Mutational study of a minibinder against an FHA domain-containing protein

The target was a forkhead-associated (FHA) domain-containing protein from an Armatimonadota bacterium, and the sequence used may represent one domain of it. Its site consisted mainly of loops, with a small contribution from strands.

Target sequence: MRNDPSDPKRRQELEDTQLLRRALSGEAARQTQAQWATQCTVEVYDVEGNLLEMRTVPAEGLTIGRAADRDLRLPDRTVSRQHARIERVDGRYYLDDTGSLNDTLIDGEPVRGRAQLYDGATLTVGLHQLRITVR

Starting minibinder, 73 residues long: SRRAERFARRLRYLYEHAPSSVVPLASIRILRQSSGADRAYLLELVRELFDAIKERRRRERERERSGGGAANQ

Here is the predicted structure of the unmutated complex.
Amino acid sequence: MRNDPSDPKRRQELEDTQLLRRALSGEAARQTQAQWATQCTVEVYDVEGNLLEMRTVPAEGLTIGRAADRDLRLPDRTVSRQHARIERVDGRYYLDDTGSLNDTLIDGEPVRGRAQLYDGATLTVGLHQLRITVR
Amino acid sequence: SRRAERFARRLRYLYEHAPSSVVPLASIRILRQSSGADRAYLLELVRELFDAIKERRRRERERERSGGGAANQ
Repeated sequence: MRNDPSDPKRRQELEDTQLLRRALSGEAARQTQAQWATQCTVEVYDVEGNLLEMRTVPAEGLTIGRAADRDLRLPDRTVSRQHARIERVDGRYYLDDTGSLNDTLIDGEPVRGRAQLYDGATLTVGLHQLRITVR
Repeated sequence: SRRAERFARRLRYLYEHAPSSVVPLASIRILRQSSGADRAYLLELVRELFDAIKERRRRERERERSGGGAANQ
């Protein structure tokens, strides 16, 4: 949908047209799309709401727990040693609770089996909150 | 403080009666409404209550399996 450039409210669409033009220009657009279209980011917050860490979920997934061999290590007594896992399957990201004592919550609801993650979801893992960005 | 004591009573009630899936988020919300020495006190209380629940669940699992078992915690 392309509109008359004289419409002030359509100035944003002209900027969107420039973004589209870059997407059609080849490699740079494909690179940018790949980074944005298949990325899951985890921001880890403590009980006070302070950002402790930010991680990108790698292609092989991200293990979460108190044990030292976890990809995302949360060394607190309220976190199970092997608490949860995020994995990527067919362009989607899923959360699986791997046997936690306290459950793993998505926006306040306990995970049952494997649950699909969505952009803006907040996980609860012990006394930590993990904000999810999917794009 | 009296506010911290009210929070402590809410936490003990939650840990005794609420589903365990509700307890972590409720605990976070209560802790965020406290600060300073009150929060430090309540945080240690939460950890003690968690340890008590952990031990209770281990005992329940042992009864169900009639054998030894490992918690993955």

On the target, the site combined the nonpolar side chains of Val47, Leu101, Leu105 and Leu127 with polar and charged ones, among them Glu48, Arg66, Asp76, Arg77 and Asn102. The binder met this surface with its second and third helices. All structures and binding effects described here were predicted by computation, and none was measured. Each candidate was made from the best design so far, called the incumbent, and compared with it.

1. The mutation R57E reversed a charge in the binder's third helix, where Arg57 lay against target Leu101 and hydrogen-bonded to its backbone. Computed binding went down. The candidate could not be placed reliably on the target, so its contacts were unknown. Glutamate is shorter than arginine and cannot donate a side-chain hydrogen bond, which may have made it a poorer partner for this loop.

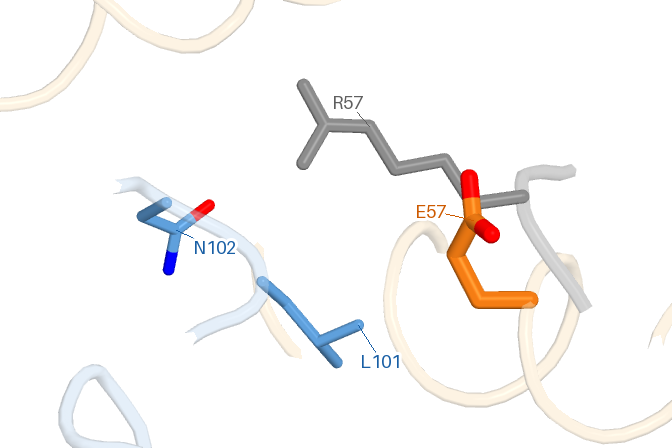
R57E beside target Leu101 and Asn102, with the old side chain in gray, the new one in orange and target residues in blue. Here and below, any dashes link polar atoms that lie close in one sampled model; the discussion ignores those that don't recur across predictions.

2. In the second helix, L25H put histidine in place of a leucine that only grazed target Leu105, Gly108, Thr124 and Gln129. The mutation was predicted to destabilize the complex severely, and no dependable bound arrangement emerged. A polar, rigid ring may have been ill suited to the surface around Leu105, although such light contacts hardly explained so large a loss.

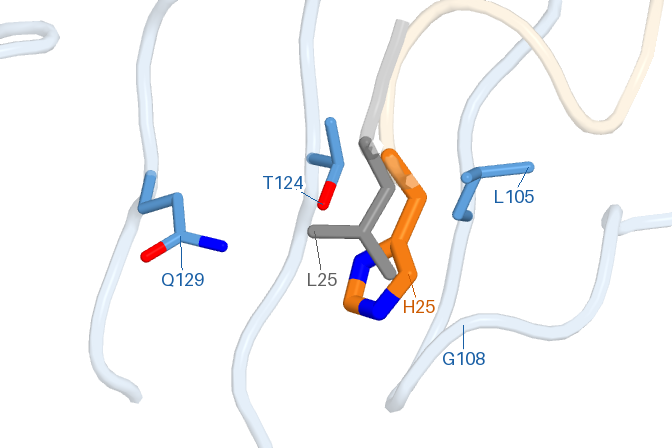
L25H with target Leu105, Gly108, Thr124 and Gln129.

3. Binder Arg47, in the third helix, formed a salt bridge with target Asp76 and rested against Arg77; R47K substituted another positively charged residue. Computed binding fell. Lysine kept the contact with Arg77 but lost the salt bridge, suggesting that charge alone was insufficient and that pairing with Asp76 depended on the reach and broad guanidinium group of arginine.

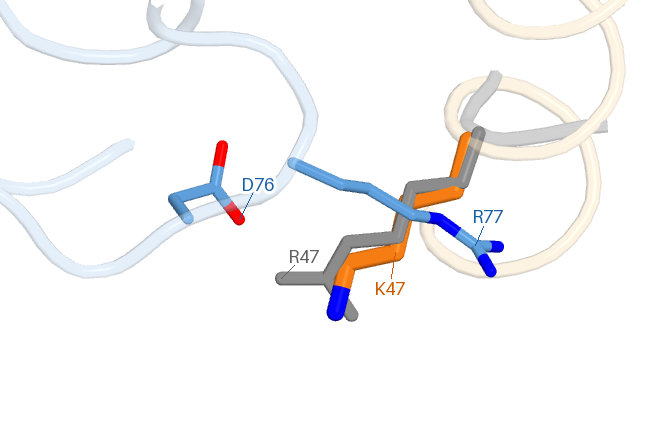
R47K with target Asp76 and Arg77, the old binder superimposed on the new pose.

4. The next candidate carried K54E, at a third-helix lysine that touched target Leu101 and sat near the like charge of Arg66. Computed binding went up, and this candidate became the incumbent. Glu54 remained against Leu101 and formed a salt bridge with Arg66, so the gain plausibly came from turning repulsion into attraction in this version of the binder. Elsewhere, binder Ser21 gained a backbone hydrogen bond to target Asp103, while binder Ile28 lost contact with target Gln129.

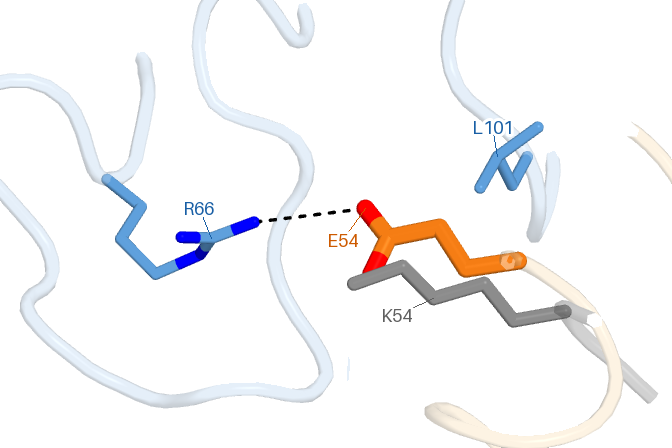
K54E alongside target Arg66 and Leu101.

5. With Glu54 carried forward, R47G removed the binder side chain that paired with target Asp76 and lay along Arg77. This was predicted to destabilize the complex. Gly47 made a backbone hydrogen bond to Arg77, and the binder shifted: its Pro24 met target Leu101 and its Ile28 met Thr78 and Asn102, while its Ser20 and Ser21 lost their hydrogen bonds to target Asp103 and Ser21 left Pro110. As with lysine, losing the Asp76 salt bridge was a likely cause, perhaps compounded by the tendency of glycine to loosen helices.

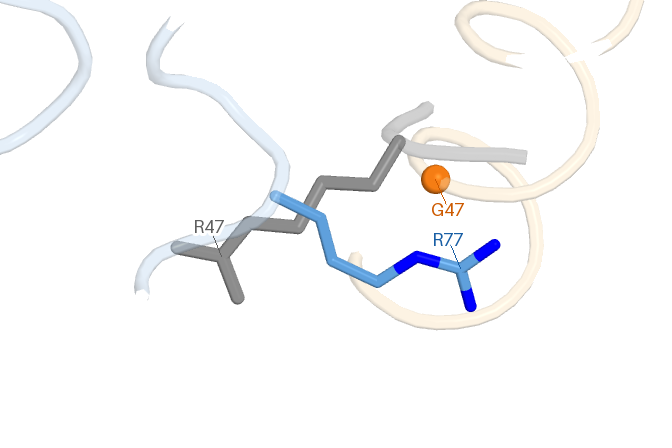
R47G near target Arg77, with the old binder overlaid on the new pose.

6. V46L lengthened a nonpolar side chain of the third helix that was seated against target Leu127. Computed binding dropped sharply, and the position of the binder became uncertain. Because the side chain stayed hydrophobic, the likelier problem was shape: the space beside Leu127 may have accommodated valine with no room for leucine.

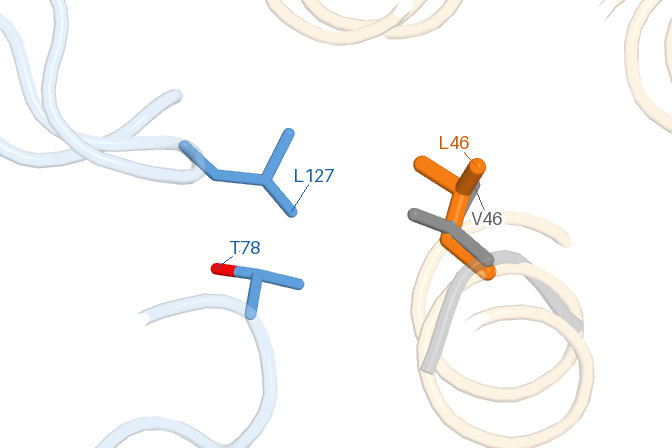
V46L with target Thr78 and Leu127.

7. P24T replaced a second-helix proline that contacted target Asn102. The mutation was predicted to stabilize the complex, giving a new incumbent with both Thr24 and Glu54. Threonine itself only brushed target Leu105, Thr124 and Gly126. However, binder Ser21 now reached target Leu105, and binder Phe50 settled against target Gly126 and Leu127, although the Ser21 backbone bond to Asp103 and the Glu54 salt bridge with Arg66 disappeared. The benefit was probably indirect, with release of the backbone constraint of proline letting the helices sit more favorably.

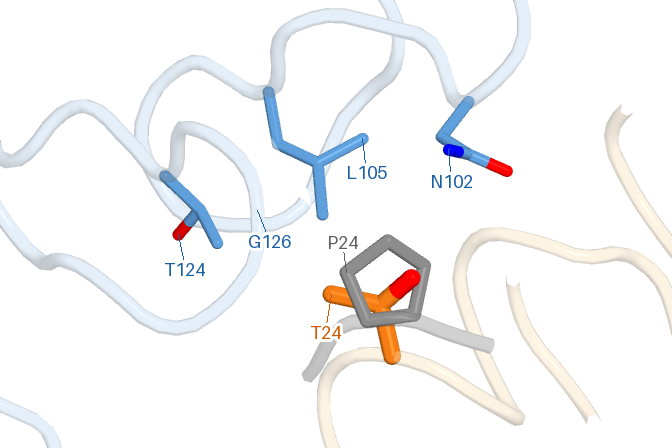
P24T among target Asn102, Leu105, Thr124 and Gly126.

8. L31E introduced a carboxylate into the second helix, where leucine had nestled against target Val47 and Leu127. Computed binding went down steeply, leaving no trustworthy model of the complex. The mutation presumably removed hydrophobic contact and also required a charged group to shed water beside side chains that could offer it no compensation.

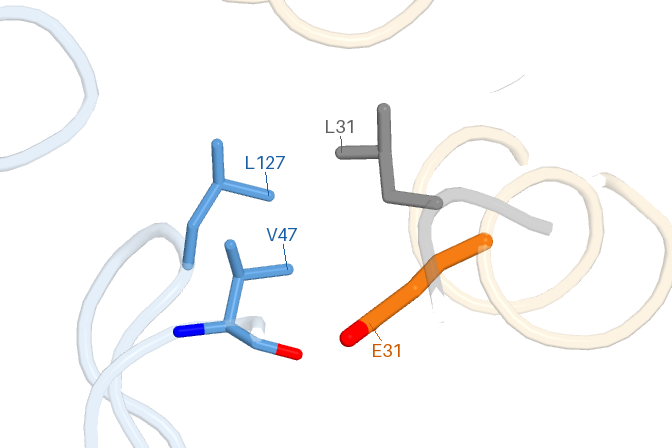
L31E next to target Val47 and Leu127.

9. Binder Leu25, which in this incumbent leaned on target Leu105, was changed to glutamine by L25Q. The predicted effect was to destabilize the complex. Gln25 nevertheless contacted Leu105 and Gly108 and hydrogen-bonded to the backbone of the latter. Together with the histidine result, this suggested a preference for a nonpolar residue here, since a new hydrogen bond need not repay the cost of withdrawing a polar group from water.

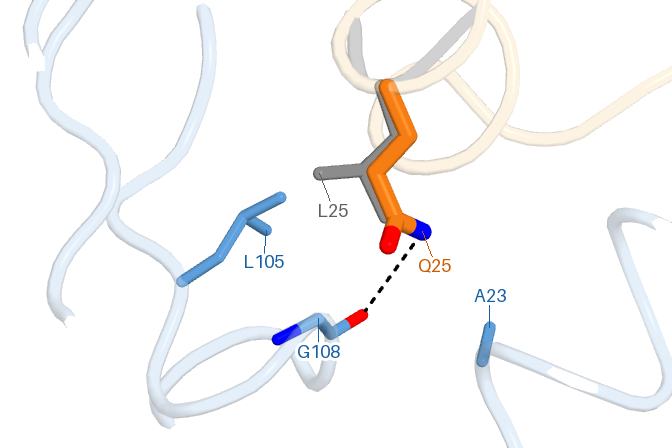
L25Q with target Ala23, Leu105 and Gly108, the old binder aligned to the new pose.

10. In the third helix, D51W exchanged an aspartate that formed a salt bridge with target Arg77 for tryptophan. Computed binding declined. The indole ring made only glancing contact with target Arg66, so the candidate appeared to have surrendered a charge pair without gaining useful packing.

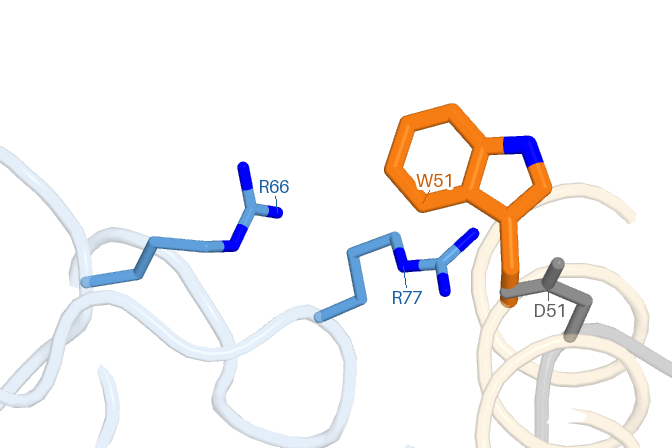
D51W with target Arg66 and Arg77.

11. E54K restored the original lysine at binder position 54, where glutamate now touched target Leu101 and hydrogen-bonded to Asn102. Computed binding went up, and the candidate became the incumbent, retaining Thr24. Lys54 was again close to the positive charge of target Arg66, but it lay against both Leu101 and Asn102 and donated a hydrogen bond to the backbone of Arg77. The preference at this position thus seemed to depend on residue 24. With threonine there, glutamate had already lost its salt bridge, whereas lysine found contacts it had lacked in the starting design.

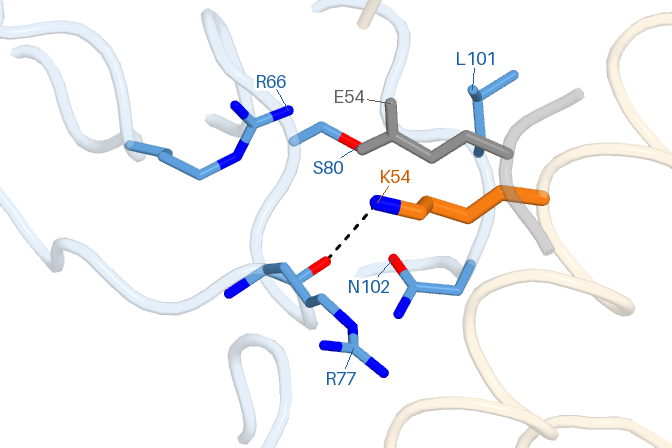
E54K amid target Arg66, Arg77, Ser80, Leu101 and Asn102.

12. R32E reversed the charge of a second-helix arginine that hydrogen-bonded to target Gln129 and the backbone of Val47. It was predicted to destabilize the complex greatly, and no reliable placement was obtained. Glutamate probably could not replace arginine as a hydrogen-bond donor, and the nearby target residues Asp46 and Glu48 may also have repelled it.

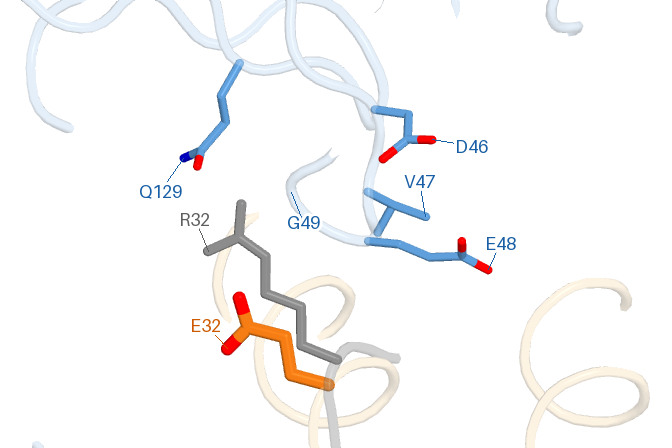
R32E superimposed on the earlier design's pose, with target Asp46, Val47, Glu48, Gly49 and Gln129.

13. R29E made the same substitution about a helical turn away, at a binder arginine with no persistent target contact. Computed binding was essentially unchanged, and the incumbent was kept. Glu29 likewise found no lasting partner, consistent with a position outside the working interface.

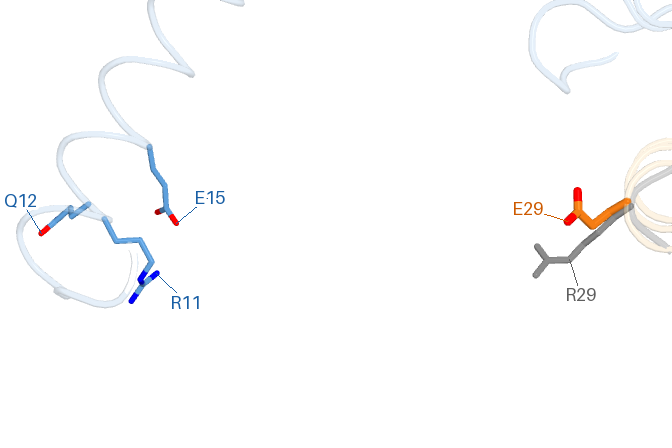
R29E with target Arg11, Gln12 and Glu15.

14. E48Q neutralized the binder's own Glu48, a third-helix residue that only skimmed target Arg77. The predicted stability of the complex stayed about the same, and the mutation was not carried forward. Glutamine touched Arg77 just as lightly, implying that the negative charge had contributed little.

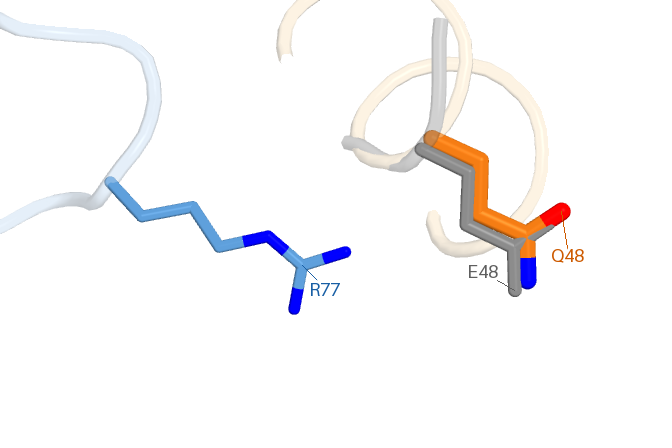
Binder mutation E48Q beside target Arg77.

15. Binder Glu44, also in the third helix, formed a salt bridge with target Arg77, and E44R reversed its charge. Computed binding held roughly level, so the incumbent remained. Arg44 made no consistent contact with the target. The lost bridge was apparently dispensable, perhaps because binder Asp51 also paired with Arg77 and the flexible new side chain could turn away.

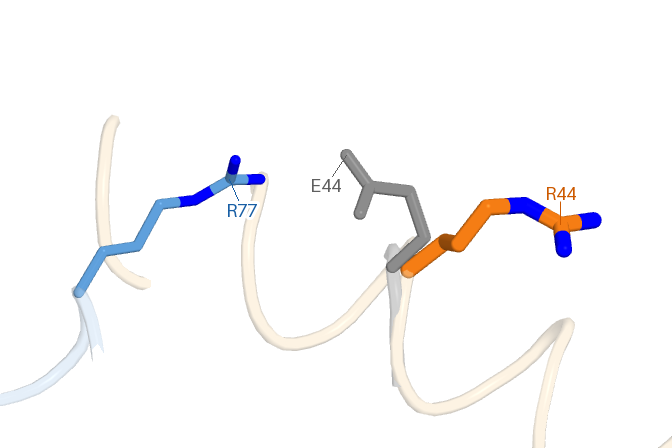
E44R shown with target Arg77.

16. D51Y placed tyrosine at binder position 51, where aspartate was still paired with target Arg77. This mutation was predicted to destabilize the complex. Tyr51 had no stable target contact, and binder Arg47 now lay close to the like charge of Arg77. Both aromatic replacements therefore pointed to the value of the carboxylate, which may also have offset the positive charge of these neighboring arginines.

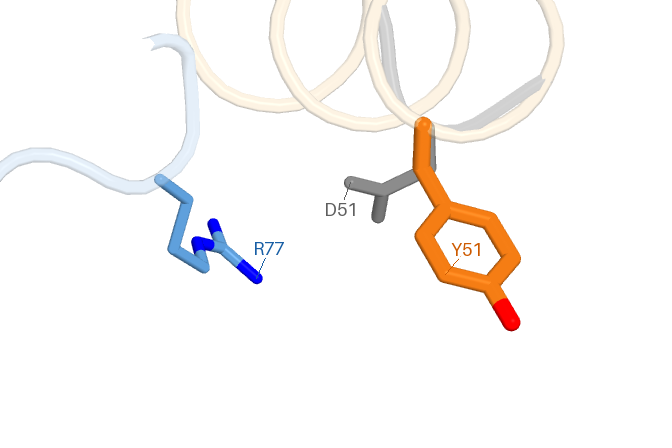
D51Y in the vicinity of target Arg77.

17. R57I substituted a branched, nonpolar side chain for binder Arg57, which in the incumbent rested on target Leu101. Computed binding went down. Ile57 still touched Leu101, so the contacts did not explain the loss. Since glutamate had also been unfavorable, the length or positive charge of arginine may have mattered.

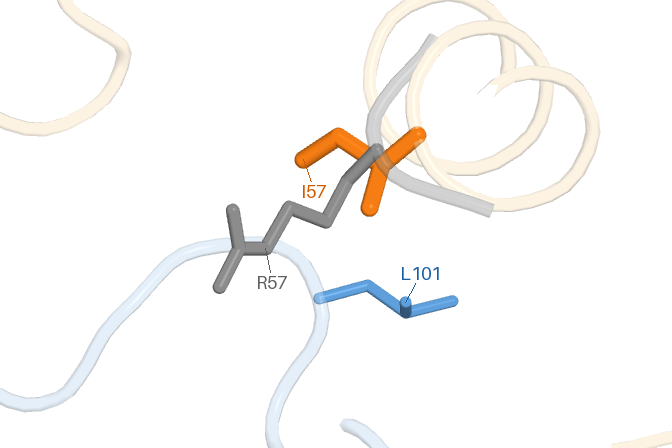
R57I adjacent to target Leu101.

The best design overall was candidate 11. Because E54K undid K54E, it differed from the starting binder only by P24T, yet its computed binding was far stronger and its interface was predicted with confidence.

Final sequence: SRRAERFARRLRYLYEHAPSSVVTLASIRILRQSSGADRAYLLELVRELFDAIKERRRRERERERSGGGAANQ

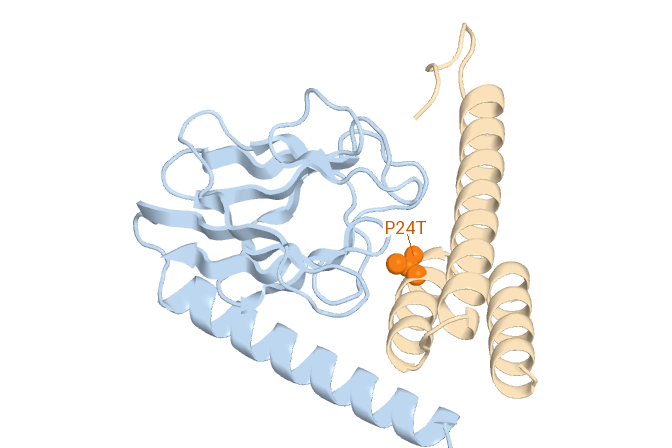
The whole final complex, with the target in pale blue, the binder in pale orange and the side chain changed by P24T as orange spheres.

Taken together, the predictions favored a closely fitted nonpolar surface over target Val47 and Leu127, supplied by binder Ile28, Leu31, Val46 and Phe50. A charge at position 31 or the larger leucine at 46 was strongly disfavored, while the roles of Ile28 and Phe50 rested on modelled contacts alone. Near target Leu105, the favored binder residues were leucine over polar alternatives at 25 and threonine over proline at 24.

Around this core, computed binding was best with binder Arg32 hydrogen-bonding to target Val47 and Gln129, binder Arg47 paired with target Asp76, binder Asp51 paired with target Arg77, and binder Arg57 against target Leu101. The predictions argued against shortening these arginines or reversing the charge at 32 or 57, and against aromatic residues at 51, whereas positions 29, 44 and 48 tolerated the mutations tried. At binder position 54 they favored glutamate alongside Pro24 but lysine alongside Thr24, the latter pairing giving the strongest predicted binding.